# Reading a minibinder interface, swap by swap

The starting design is a 91-residue minibinder that lays two helices against a LysR family transcriptional regulator from Leuconostoc mesenteroides, possibly just one domain of it.

Target: MEIKQLEYFVTAHNCGSLSKAAAKLFTTQPNVSRVIKLFEQELGSPLFERTSKGLKLTAYGKSIYSYAKKF

Starting design: MEESEEDEEDVRLIRGIIAIFAIISAYLDRELAESGDEDVRREAAALLNRHESDSGRDIEALAGRSEEARRLAKRFRRMRRRTKRAFRRLQ

Backbone model:
């Protein structure tokens, strides 16, 4: 696990969109998605869920975000 | 069965908190090794201390709820002590 995974996770939530996060991070949306998926795999639980209204934190994701955002 | 599910959620949360602490600690240790700036060192120590306090409080609240949570809390206390010793060399 690396600092990049925290950065991408927090930015994706703050932007509300993987595409907007990719733009802010100067990378591509597929790369943002891949890094977040790897982070979720290493943590053992999804951080995001897809909803009809877009990108949303899971209950686990909300808990992790509270620690990750403090950095 | 329901106890097992709640215990699994607790353990998953504690593992996540430990992972975030480990990521931050490793990052700050690398940054401090590359910088001689006292302000950078002071800010890094303050950030880590905040994370240690919040993480420790929350982990201990869950530690009494299962054997595995208790074992992870002991692991975190050990990590915290090692990290504090490493960061004291910055003074």
């Amino acid at each position: 696990m690396e600092i990049k995974q925290l950065e991408y996770f927090v930015t994706a939530h703050n932007c509300g969109s993987l595409s907007k996060a990719a733009a802010k991070l100067f990378t591509t949306q597929p790369n943002v998605s891949r890094v977040i998926k790897l982070f979720e795999q290493e943590l053992g639980s999804p951080l995001f869920e897809r909803t009809s209204k877009g990108l949303k934190l899971t209950a686990y994701g909300k808990s992790i975000y509270s620690y990750a955002k403090k950095f | 069965m329901e106890e097992s599910e709640e215990d699994e959620e607790d353990v998953r949360l504690i593992r996540g908190i430990i992972a975030i602490f480990a990521i931050i600690s490793a990052y700050l240790d690398r940054e401090l090794a590359e910088s001689g700036d006292e302000d950078v060192r002071r800010e890094a120590a303050a950030l880590l201390n905040r994370h240690e306090s919040d993480s420790g409080r929350d982990i201990e609240a869950l530690a009494g709820r299962s054997e595995e949570a208790r074992r992870l809390a002991k692991r975190f206390r050990r990590m915290r002590r090692r990290t504090k010793r490493a960061f004291r060399r910055l003074q």

On the binder's first helix, I17, A19, I20, I23, I24 and Y27 cover a largely hydrophobic patch that includes target M1, I3, L6, I64, Y67 and F71. Binder R12 rests against target S45 and Y60, making a backbone hydrogen bond with the latter. On the second helix, L47 and H51 touch target F71 and K70 respectively, D54 forms a salt bridge with K70, and D58 hydrogen-bonds to Y67.

All structures and binding changes here are computed, not measured in the lab. Each step swaps residues in the best binder so far, called the reference.

## 1. I20V and L48Y

Do I20V and L48Y increase binding, decrease it or leave it unchanged? Predicted binding increases, and this variant becomes the reference.

The shorter V20 keeps target L6 and Y67 but gives up I64. Position 48 has no steady target contact before or after. Valine may fit the patch more comfortably, but neither swap can be credited separately.

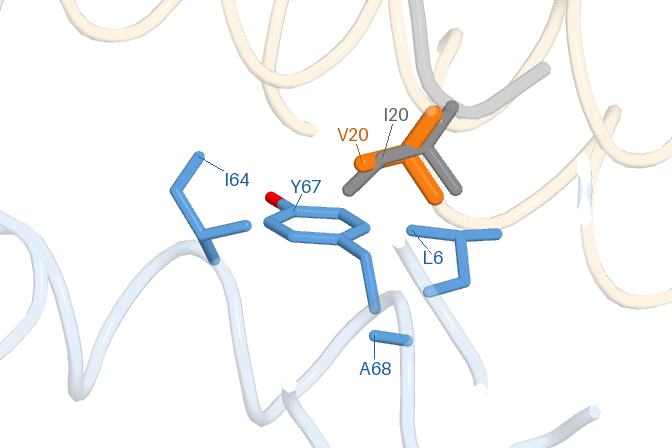
I20V near target L6, I64, Y67 and A68, with the old side chain gray, the new one orange and target residues blue. The close-ups each come from a single predicted structure, whose polar contacts are dashed; a bond that most other predictions lack is treated as absent in the text.

## 2. L13I and D54W

Will the target be bound less tightly after L13I and D54W? Yes, far less tightly in the prediction.

L13 grazes target Y60 and S63, whereas I13 makes no steady contact. W54 lies against target K70 but cannot pair with its charge, and binder R12 loses target S45. Either swap could be responsible.

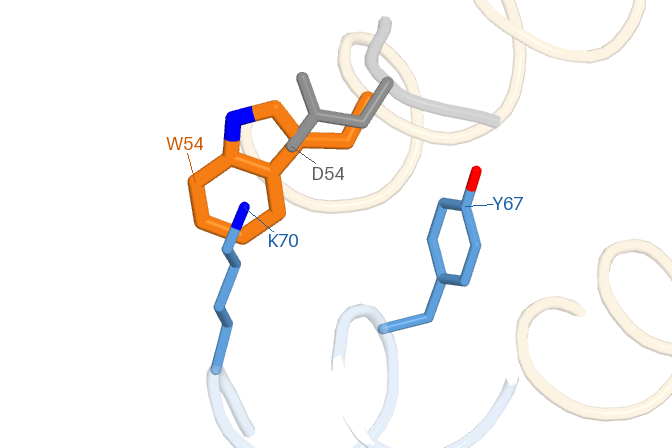
D54W with target Y67 and K70.

## 3. L13F and Y27L

Suppose we introduce L13F and Y27L: what happens to binding? Predicted binding falls sharply.

The swaps enlarge the residue beside target Y60 and S63 and remove a ring from target I3 and F71. The variant has no reliable placement, so its contacts cannot explain the loss.

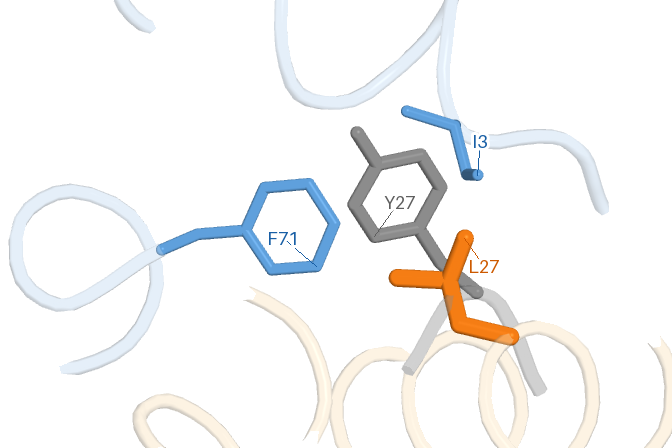
Y27L with target I3 and F71.

## 4. I24M and Y27L

Does a variant with I24M and Y27L at least match the reference? No, it is predicted to fall far short.

L27 retains the tyrosine's partners, target I3 and F71. M24 keeps F71 but loses target L6. Flexible methionine may fill this spot less well than branched isoleucine, though the swap is not isolated.

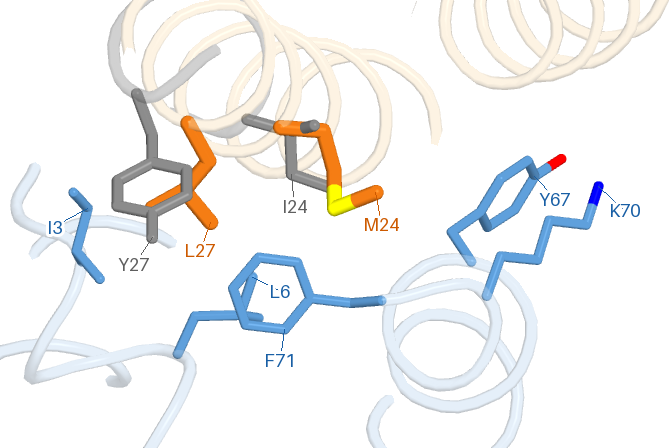
I24M and Y27L among target I3, L6, Y67, K70 and F71.

## 5. H51F

What is H51F likely to do to binding? The prediction is that it diminishes it.

H51 only brushes target Y67 and K70 in the reference. F51 settles against Y67, but binder V20 loses that same residue, suggesting that the new contact comes at the first helix's expense.

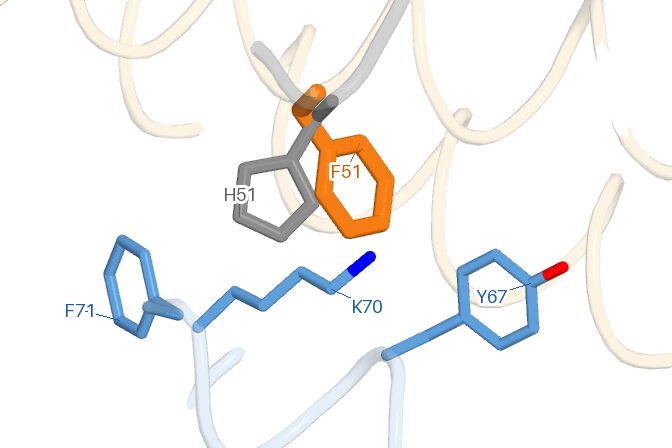
H51F with target Y67, K70 and F71.

## 6. R12E and L28E

Is binding increased, decreased or unchanged with R12E and L28E? Computed binding is greatly decreased.

E12 still touches target S45 and Y60, but trades the backbone hydrogen bond with Y60 for a bond to S45. E28 loses leucine's light touch on target F71. The lost bond or the added negative charge could be costly.

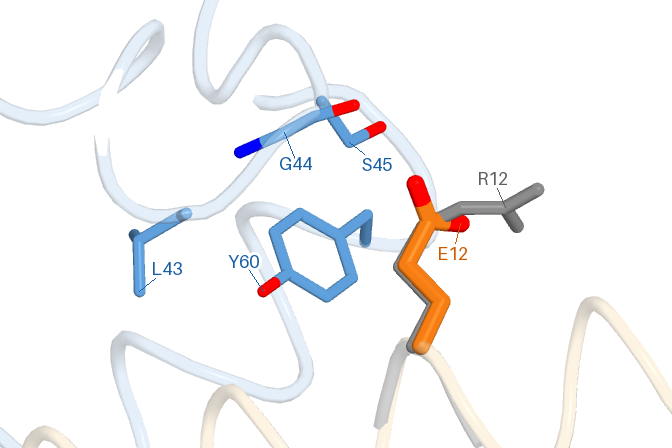
R12E with target L43, G44, S45 and Y60.

## 7. V11A and Y27D

Will V11A and Y27D loosen the binder's hold? No, it is modelled as about equally tight, and the reference stays.

Position 11 has no steady target contact either way, and D27 still meets target I3 and F71. An aromatic ring at 27 appears dispensable, at least alongside A11.

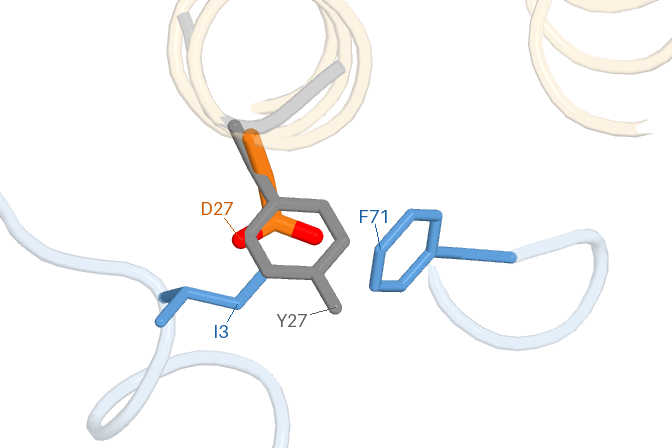
Y27D with target I3 and F71.

## 8. L13E

If we introduce L13E, what happens to binding? It drops steeply in the model.

E13 replaces leucine's faint contacts with a hydrogen bond to target S63, and binder V20 gains target I64. However, binder R12 loses its backbone bond with target Y60. The new polar contact may disturb a more valuable one next door.

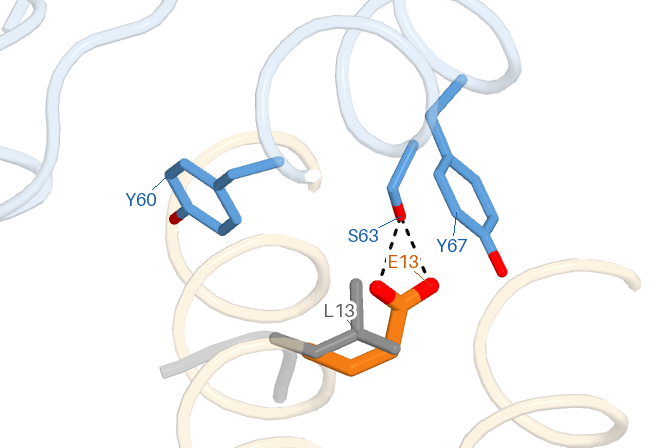
L13E with target Y60, S63 and Y67.

## 9. L13M and D58S

Is a binder with L13M and D58S at least as good as the reference? No, it is predicted to be far weaker.

The swaps alter the residue beside target Y60 and S63 and remove the carboxylate that bonds to target Y67. The complex is too uncertain to show which matters.

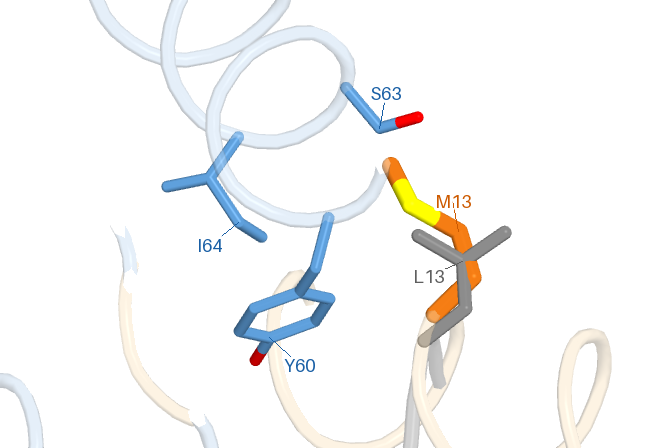
L13M with target Y60, S63 and I64.

## 10. G16F and I24F

What are G16F and I24F likely to do? They are expected to diminish binding severely.

G16 lies close to target L43, Y60 and I64, while I24 sits against target L6 and F71. Two large rings could crowd these places, but without a trustworthy modelled arrangement, that remains an inference.

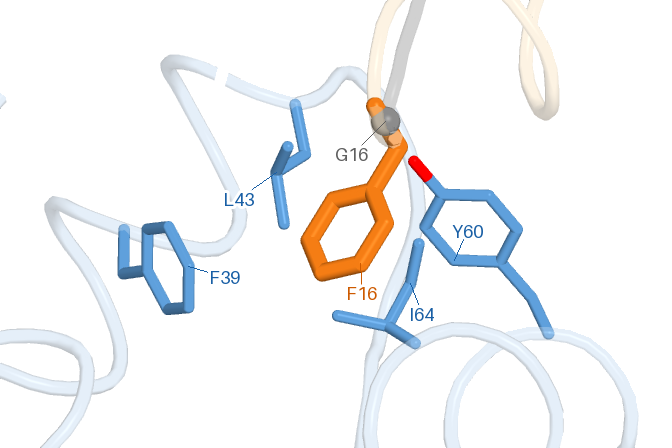
G16F with target F39, L43, Y60 and I64, the variant laid onto the earlier design's pose.

## 11. L28W and D54Q

Do L28W and D54Q raise binding, lower it or leave it alone? They lower predicted binding.

W28 makes fuller contact with target F71 than leucine does, while neutral Q54 scarcely reaches target K70. Added packing may fail to offset the lost charge, although the two effects cannot be separated.

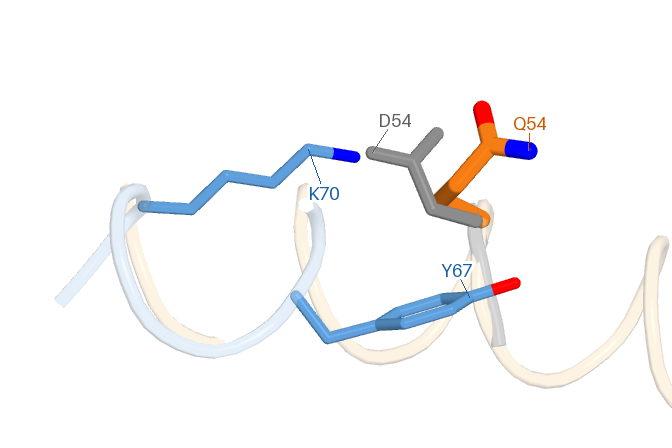
D54Q with target Y67 and K70.

## 12. S55A and D58P

Will the target be held less tightly after S55A and D58P? Yes, the computed hold is weaker.

A55 rests on target Y67, which serine only skims, and binder D54 also gains that contact. P58 loses both the hydrogen bond and the packing with Y67. Proline can also distort a helix.

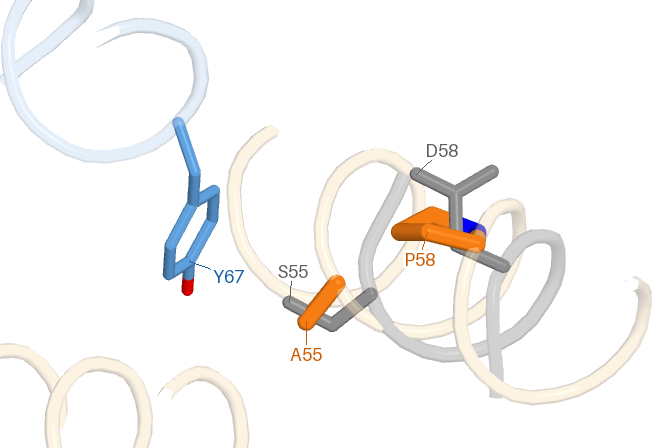
S55A and D58P with target Y67.

## 13. D54W

Suppose we introduce D54W alone: what happens? Predicted binding decreases sharply.

A bulky ring against target K70 again replaces the salt bridge. This swap is enough to produce a loss like that in step 2, leaving the effect of L13I unresolved.

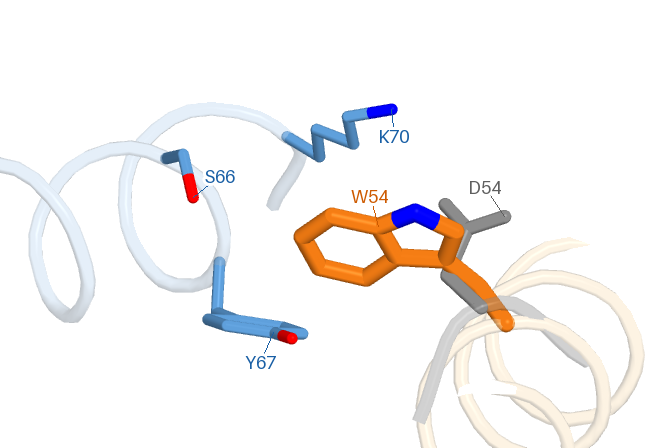
D54W with target S66, Y67 and K70.

## 14. S55I

Does S55I clear the bar set by the reference? No, the prediction puts it far below.

I55 goes beyond serine's slight contact to press on target Y67 and F71, while binder Y27 loses F71. The branched side chain may be too large for the gap.

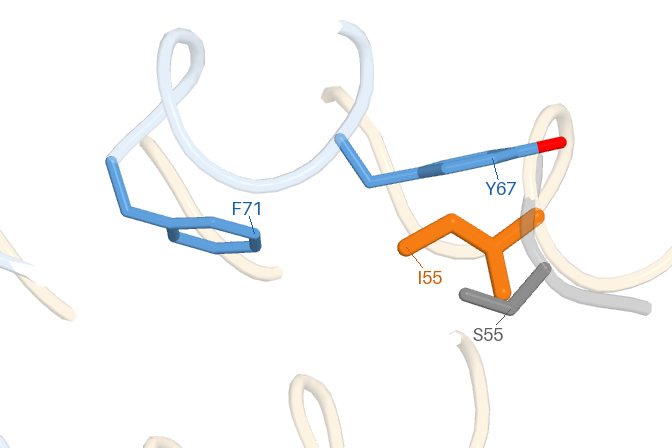
S55I with target Y67 and F71.

## 15. E9A and D54L

What is the likely effect of E9A and D54L? They are predicted to diminish binding.

Position 9 makes no steady target contact in either form. L54 touches target K70 but offers no opposite charge. The loss fits a preference for aspartate here, though E9A may contribute.

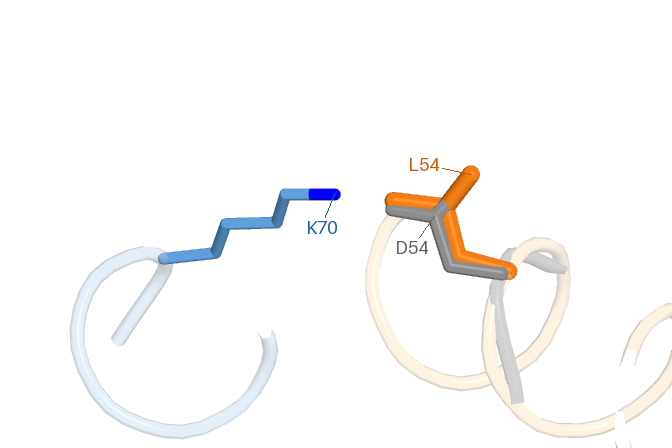
D54L with target K70.

## 16. S55A

Is binding increased, decreased or unchanged with S55A alone? Predicted binding increases, giving a new reference.

Alanine suits a helix and sets a small methyl group against target Y67, which serine hardly touches. Binder F21 gains target Y67 and F71, and binder Y48 gains F71, suggesting a snugger fit. Binder Y27 loses F71 and D54 loses its salt bridge, so neither contact appears essential. The result also points to D58P as the liability in step 12.

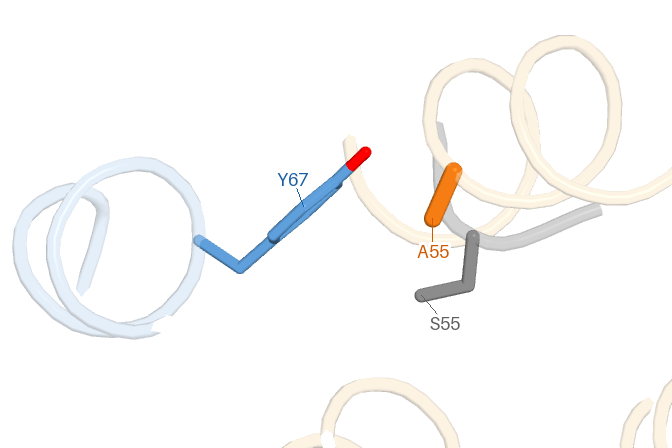
S55A with target Y67.

## What this target wants

The best design carries I20V, L48Y and S55A. It is predicted to bind far better than the start, with a confidently modelled interface.

Final design: MEESEEDEEDVRLIRGIIAVFAIISAYLDRELAESGDEDVRREAAALYNRHESDAGRDIEALAGRSEEARRLAKRFRRMRRRTKRAFRRLQ

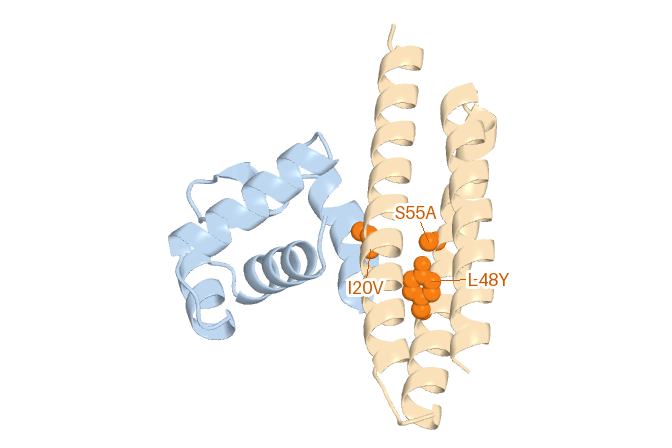
The final complex, with the target pale blue, the binder pale orange and side chains that differ from the start as orange spheres.

The predictions favor a hydrophobic first-helix face. Binder I17, A19, V20, F21, I23 and I24 cover target M1, I3, L6, F39, Y67, A68 and F71, with position 27 more forgiving. At the edge, they favor keeping R12 bonded to target Y60, with L13 beside it.

On the second helix, the favored arrangement has Y48 and H51 against target F71, a small alanine at 55 against Y67, and D58 hydrogen-bonded to that tyrosine. Aspartate remains preferred at 54, even without a lasting salt bridge.

The predictions discourage extra bulk at 51, 54 and 55, glutamate at 13 and proline at 58. Paired swaps also suggest caution about changing G16 or I24. Judge each new contact by what it may displace elsewhere.